User: The target is Peptidase M20 from Flavobacteriales, possibly a single domain of it: MEIPDKLKFEYLLSLDNHIETKGIDNRKETMKKIFEITKKIADLGFGEKDIHGITTDEEVYIKYEKWRKANNV
The starting binder is a nanobody: QVQLQESGGGLVQPGGSLRLSCAASGSIFRRNIMGWYRQTPGNQRELVATITSGGGIDYADSLKGRFTISRENAENTVYLQMNSLKPEDTAIYYCKYEGYGTGVKSFDYWGQGTQVTVSS

Predicted complex (target, then binder):
């Protein structure tokens, strides 16, 4: 089983939001979001290798960019 | 494993302009923040400007309006356009690259610095 696409996209969005966020308090919140989604992925039985695969898969990024535009995020 | 090559520094008269460049090569991160910092003797490096891979820009408050950061994403190159230069802008200017893989940690790389001297 693969990580659901929506969860892959939410993970990538959480990374993008973190690097774009200014301020210590605001970045604590974006860090919490990354950890929250990482935990959801882990709760489904996936590990660090699977998470790394999200960030390195060009097809995932193509779908992610379409998903971002469609959801205005 | 990221290498930074800075250029564009030098000697300029007050009121003059310079454009600094910094090209990143090697194991490039899709998500990254590039920026410029400067340092005078006896002081810590201070932020000048940053620009994210997504285009987000931040400037030190005291430098707004005179300095402009931009980037060419296809070339992993960041630029600092410095206008209306003053003697107090004299410093070594360092390029910084913050690469983001997974999670919240960055992998930070620094250039060797380029001297900017503003003097009549």
């Amino acid at each position: 089983m693969e990580i659901p696409d929506k969860l892959k996209f939410e993970y990538l969005l959480s990374l993008d939001n973190h690097i774009e966020t200014k301020g210590i308090d605001n970045r604590k919140e974006t860090m919490k979001k990354i950890f929250e989604i990482t935990k959801k992925i882990a709760d489904l039985g996936f590990g660090e290798k699977d998470i790394h695969g999200i960030t390195t898969d060009e097809e995932v990024y193509i779908k992610y960019e379409k998903w971002r535009k469609a959801n205005n995020v | 494993q990221v290498q930074l090559q800075e250029s564009g520094g030098g000697l300029v008269q007050p009121g003059g302009s310079l454009r600094l460049s910094c090209a990143a090569s090697g194991s490039i991160f899709r998500r990254n923040i590039m920026g410029w910092y400067r340092q005078t003797p006896g002081n810590q490096r201070e932020l000048v400007a940053t620009i994210t891979s997504g285009g987000g820009i931040d400037y030190a408050d005291s430098l707004k309006g005179r300095f402009t950061i931009s980037r060419e994403n296809a070339e992993n190159t960041v630029y600092l356009q410095m206008n209306s230069l003053k003697p107090e802008d004299t410093a070594i200017y360092y390029c910084k690259y913050e690469g983001y893989g997974t999670g919240v940690k960055s992998f930070d790389y620094w250039g060797q610095g380029t001297q900017v001297t503003v003097s009549s």
Where is the site?

Model: It is a mostly helical surface, with nonpolar target residues such as L12, L15, I19 and F35 among charged ones such as D16, E20, E48 and E58. Numbering is sequential along each chain, not an antibody scheme. All structures and binding changes here are computed by a model, not measured.

User: Each candidate is compared with the parent, the best design so far. What does R31→G in CDR1 do?

Model: It is predicted to bind far worse. Binder R31 lies against target L15, D16 and I19, forms a salt bridge with D16, and hydrogen-bonds to Y61 and the L12 backbone. Glycine only grazes I19, probably leaving this patch uncovered.

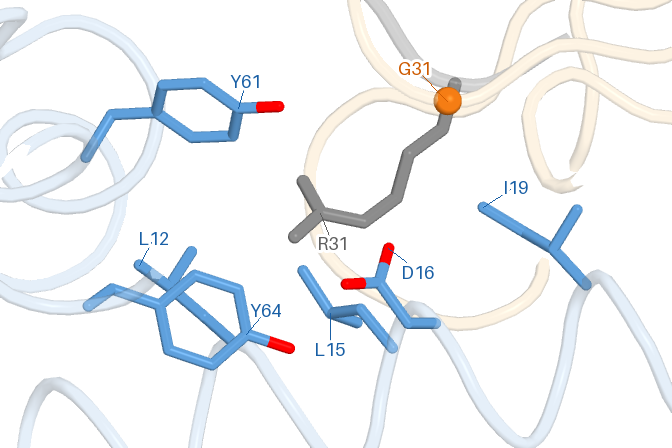
R31→G near target L12, L15, D16 and I19, with the old side chain gray, the new one orange and target residues blue. In every panel, a dashed line is a polar contact in that particular model; the text counts only contacts that most of the models share.

User: And R31→N/G103→S, in CDR1 and CDR3?

Model: The pair underperforms badly in silico, with no reliable bound structure. Asparagine lacks arginine's reach, and serine might disturb the backbone hydrogen bond from binder G103 to target Y11, but their effects cannot be separated.

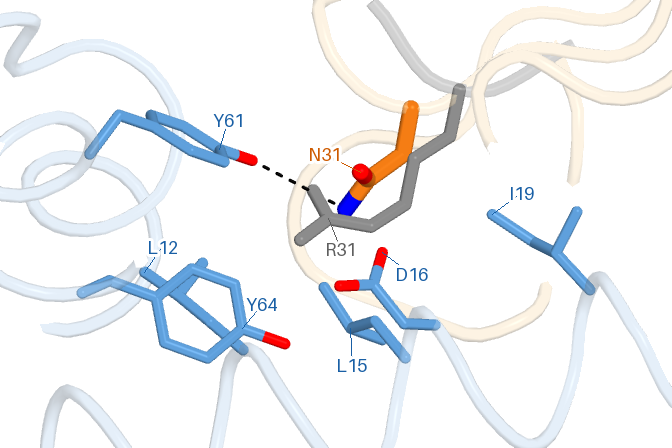
R31→N near target L12, L15, D16 and I19.

User: What about I33→L in CDR1?

Model: It is expected to reduce affinity. Either isomer only brushes target I19, but binder R31 loses its packing there, so the altered branching may unsettle the loop.

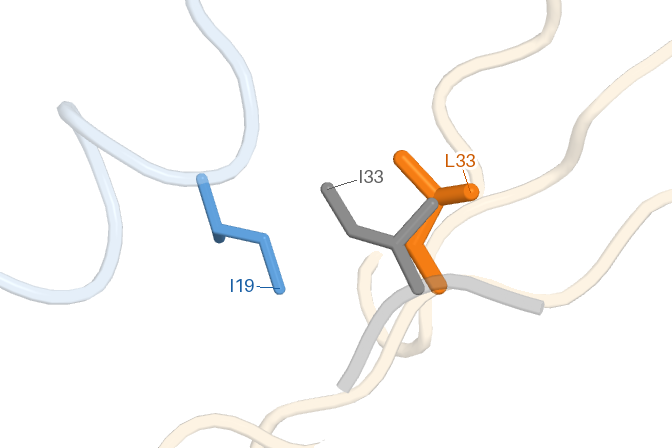
I33→L beside target I19.

User: How does G54→S/T102→F fare, in CDR2 and CDR3?

Model: It is far inferior by the score. Serine still hydrogen-bonds to target E20, as glycine's backbone does. Position 102 shifts from target I51 and T55 to E48 and H52, while binder V104 loses target F35. Either mutation could be responsible.

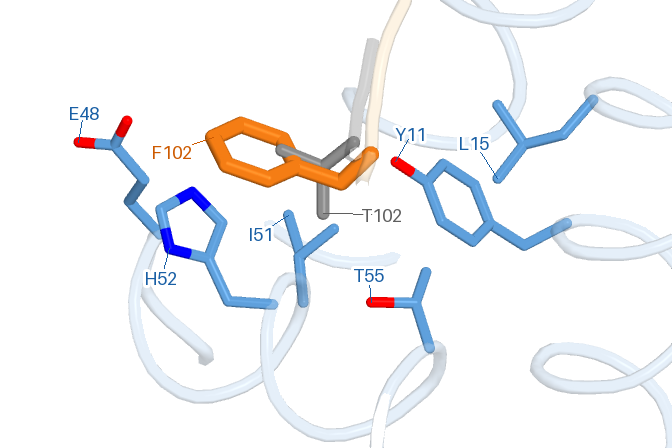
T102→F near target E48, I51, H52 and T55.

User: And S53→I in CDR2?

Model: It is predicted to bind worse. Serine skims target I19, and isoleucine merely skims E20. Binder I33 gains packing on I19, but binder D58 and V104 lose target K22 and F35, suggesting that the bulk displaces the binder.

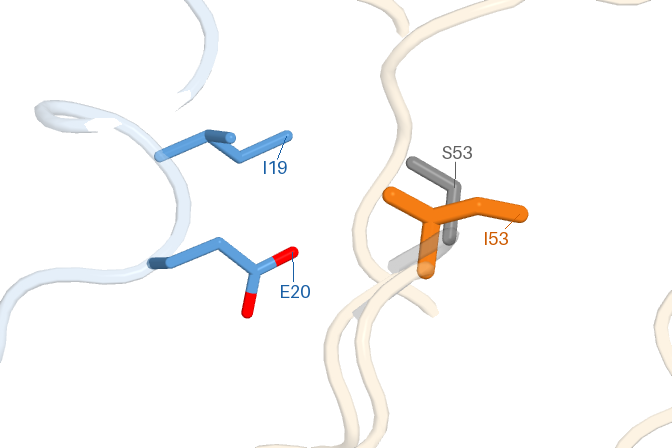
S53→I near target I19 and E20.

User: What does G56→D do in the same loop?

Model: It is expected to reduce affinity sharply, and the model cannot place the binder with confidence. Binder G56 sits at the edge of target E20, so charge repulsion or lost backbone flexibility could be the cause.

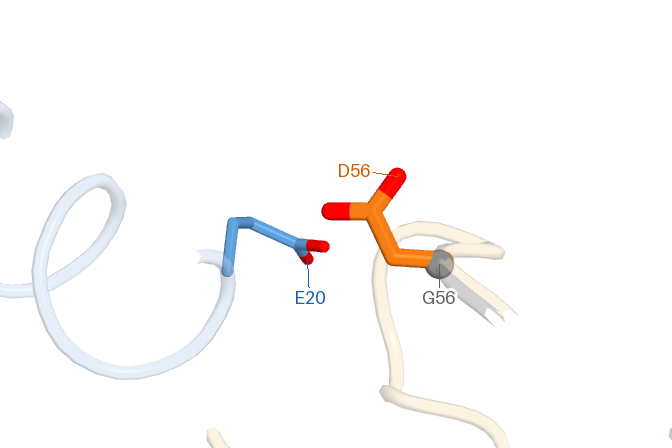
G56→D near target E20, laid onto the parent's pose.

User: What about R31→I?

Model: This candidate outperforms in silico and becomes the parent. Isoleucine gives up arginine's salt bridge and hydrogen bonds but nestles against target L12, L15, D16 and I19. Binder R30 gains a backbone hydrogen bond with target T55, while CDR2 loses hydrogen bonds to E20 and K22. Nonpolar coverage seems to matter more here than charge pairing.

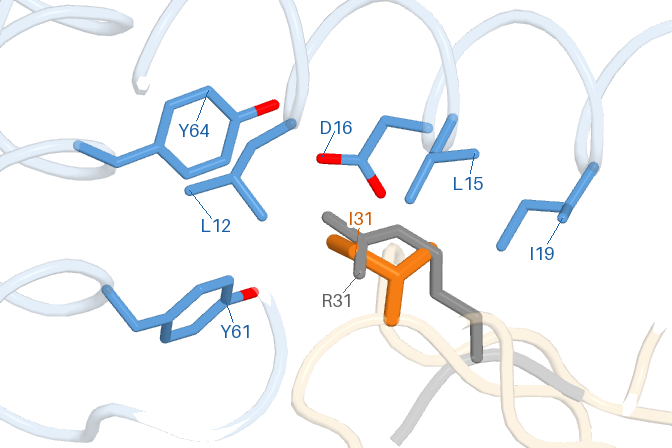
R31→I near target L12, L15, D16 and I19.

User: And T102→F alone?

Model: It is expected to enhance affinity and is carried forward. In this parent, threonine contacts target E48, I51 and H52. The larger ring reaches T38 along with E48 and I51, plausibly filling more space, and binder F107 picks up H52. The earlier pairing with G54→S has a different parent, so serine is only a suspect in that loss.

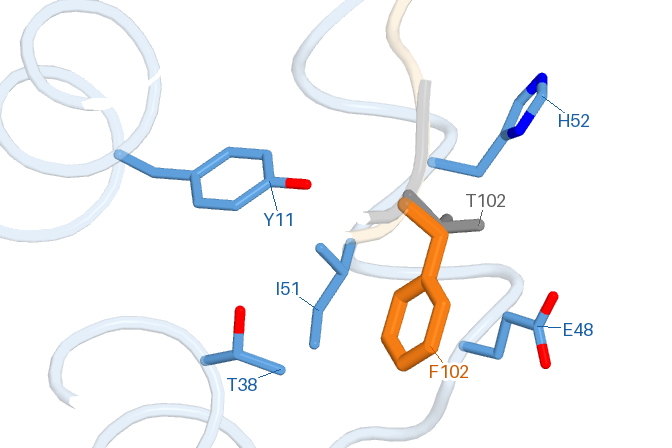
T102→F near target T38, E48, I51 and H52.

User: Does D58→N in the binder's CDR2 matter?

Model: Predicted binding is essentially unchanged, so the parent stays. Both residues only glance off target K22, and the negative charge appears dispensable.

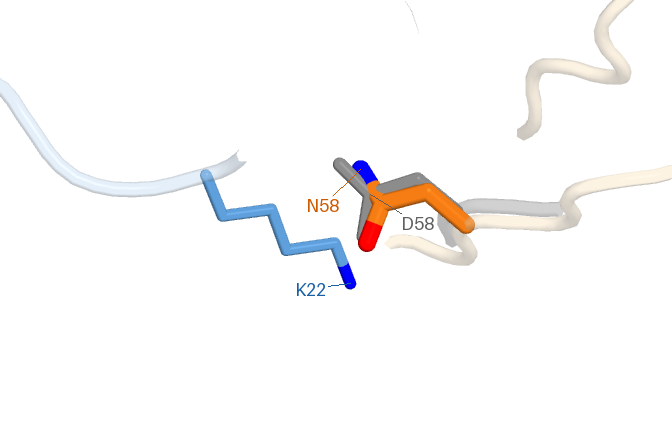
D58→N beside target K22.

User: What about Y100→S/G101→H in CDR3?

Model: It is predicted to bind much worse, with no dependable placement. In the parent, Y100 rests on target L15 and I19, and the G101 backbone hydrogen-bonds to target Y11. Removing the ring or crowding the glycine position could each explain the result.

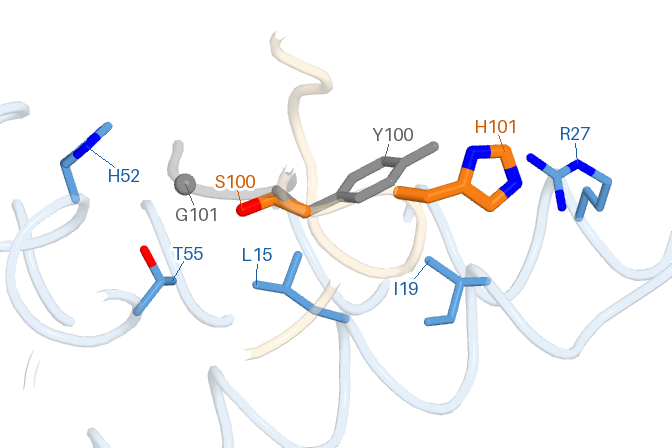
Y100→S/G101→H near target L15, I19, R27 and H52, laid onto the parent's pose.

User: And I31→F/S106→T, in CDR1 and CDR3?

Model: The pair is superior by the score and becomes the parent. Phenylalanine keeps target L12, L15 and D16 and exchanges I19 for T55. Threonine just reaches target M31, where serine has no consistent contact. Binder Y100 gains target H18, while F102 lets go of T38 and I51. The new ring may suit the leucine patch, but neither mutation can take sole credit.

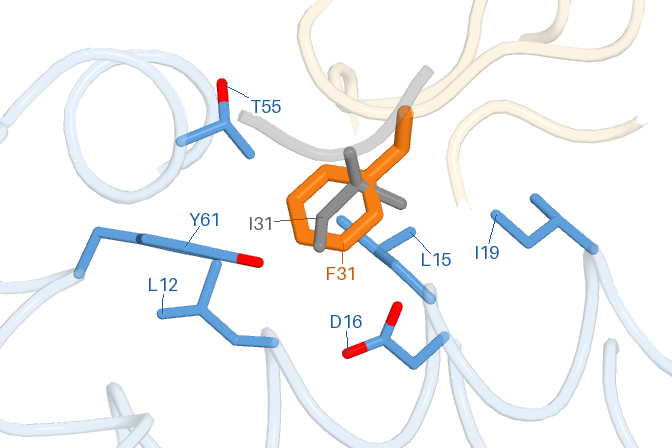
I31→F near target L12, L15, D16, I19 and T55.

User: How does D58→E in the binder compare?

Model: It performs about equally in silico and is not kept. Both acids lean on target K22, so the extra length seems to add nothing.

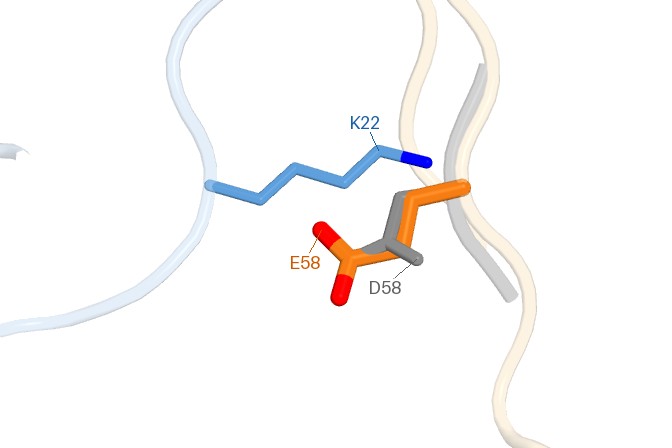
D58→E beside target K22.

User: What happens with F31→R?

Model: It is expected to reduce affinity greatly. Arginine restores the salt bridge to target D16 and hydrogen bonds to Y61 and the L12 backbone, but gives up packing on L12 and T55. Binder F29, R30 and Y100 also lose contacts. With T106 unchanged, this isolates a preference for phenylalanine over arginine, probably through better nonpolar fit.

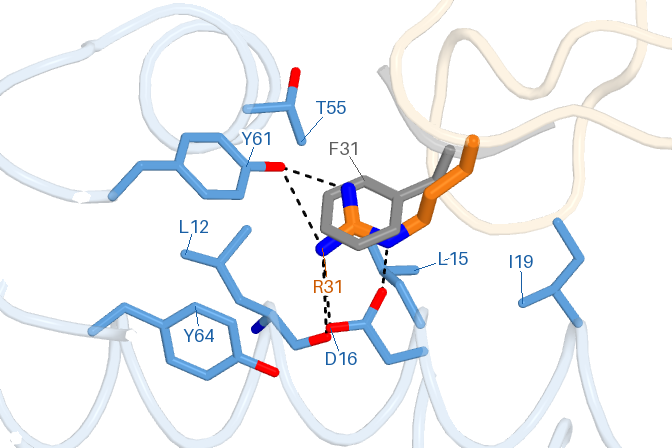
F31→R near target L12, L15, D16, T55 and Y61.

User: And next door, R30→N?

Model: It underperforms by a wide margin in silico. Binder R30 forms a salt bridge with target E58, lies against Y61 and hydrogen-bonds to the T55 backbone. Asparagine keeps Y61 and bonds to the T55 and D57 backbones, but loses the salt bridge, while binder F31 slips off T55. Length and positive charge appear to count here.

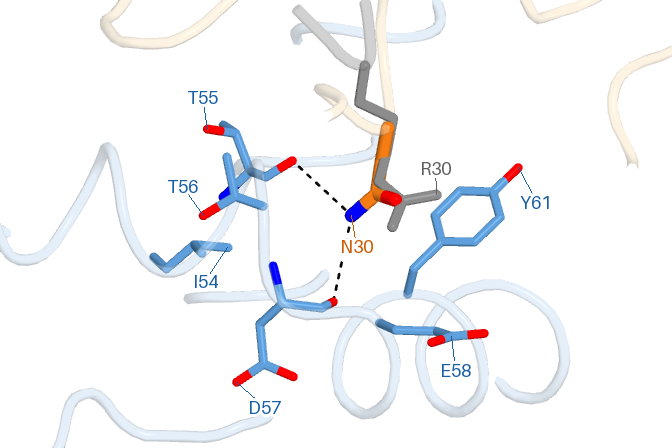
R30→N near target T55, D57, E58 and Y61.

User: What about R30→L/G56→L?

Model: It is far inferior by the score. Binder L30 contacts target L12, T55, D57 and Y61 but cannot pair with E58. Binder L56 presses on target E20 and K22, where glycine hardly touches, and binder T52 loses its packing on E20. The missing salt bridge fits the asparagine result, though position 56 may contribute too.

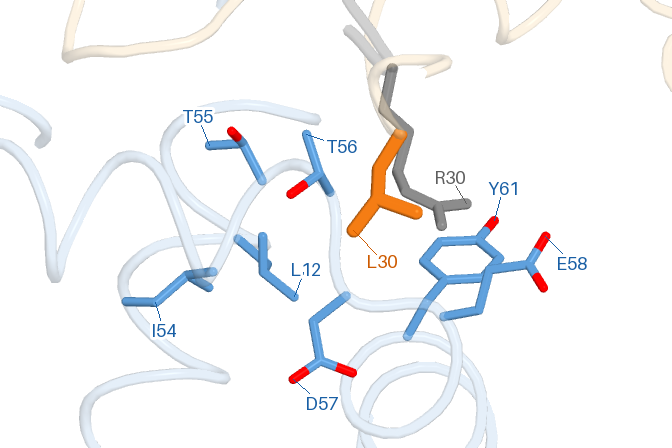
R30→L near target L12, T55, E58 and Y61.

User: And T50→S/D58→N in CDR2?

Model: No real change in affinity is predicted, and the parent stays. Neither residue at binder position 50 holds a target contact, and asparagine rests on target K22 just as aspartate does.

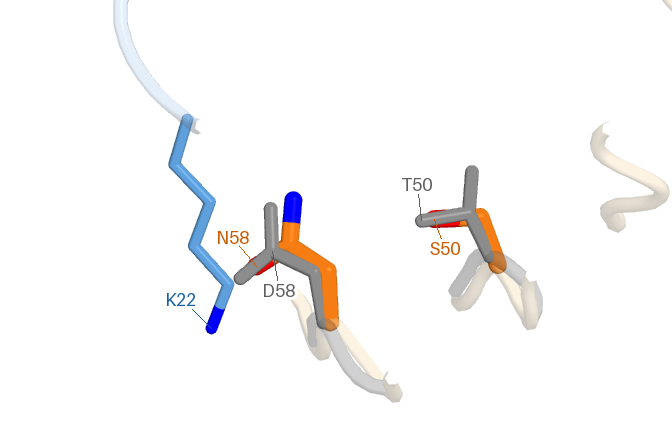
T50→S/D58→N near target K22.

User: What does F102→Y do?

Model: It ties with the parent by the score and is not adopted. Both rings lie against target E48 and H52, and the hydroxyl gains no hydrogen bond.

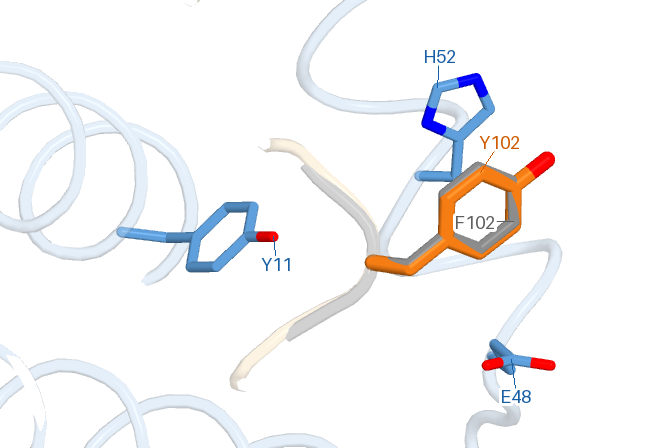
F102→Y near target Y11, E48 and H52.

User: Which design is best overall?

Model: The one carrying R31→F/T102→F/S106→T, which is predicted to bind far better than the start and has a confidently modelled interface: QVQLQESGGGLVQPGGSLRLSCAASGSIFRFNIMGWYRQTPGNQRELVATITSGGGIDYADSLKGRFTISRENAENTVYLQMNSLKPEDTAIYYCKYEGYGFGVKTFDYWGQGTQVTVSS

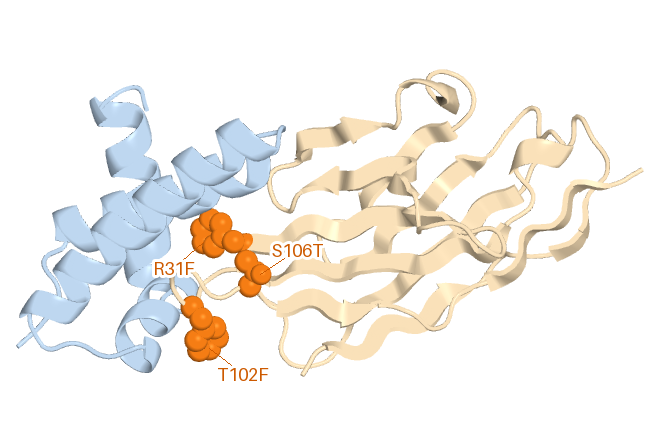
The final complex, with the target pale blue, the binder pale orange and side chains that differ from the start as orange spheres.

User: What does this target want from a binder?

Model: In CDR1, the predictions favor a large nonpolar side chain at 31, covering target L12 and L15, beside an arginine at 30 that pairs with target E58. Isoleucine is preferred to leucine at 33, near target I19.

In CDR3, they favor phenylalanine or tyrosine at 102, against target E48 and H52. The best model also has binder Y100 on target H18 and I19, G101 and G103 bonding to Y11 through their backbones, V104 on M31, I34 and F35, and K105 pairing with E48, though none of these is tested singly.

In CDR2, binder T52 hydrogen-bonds to target E20, and position 58 accepts aspartate, asparagine or glutamate. The predictions argue against isoleucine at 53, aspartate at 56, glycine or arginine at 31, and giving up the arginine at 30.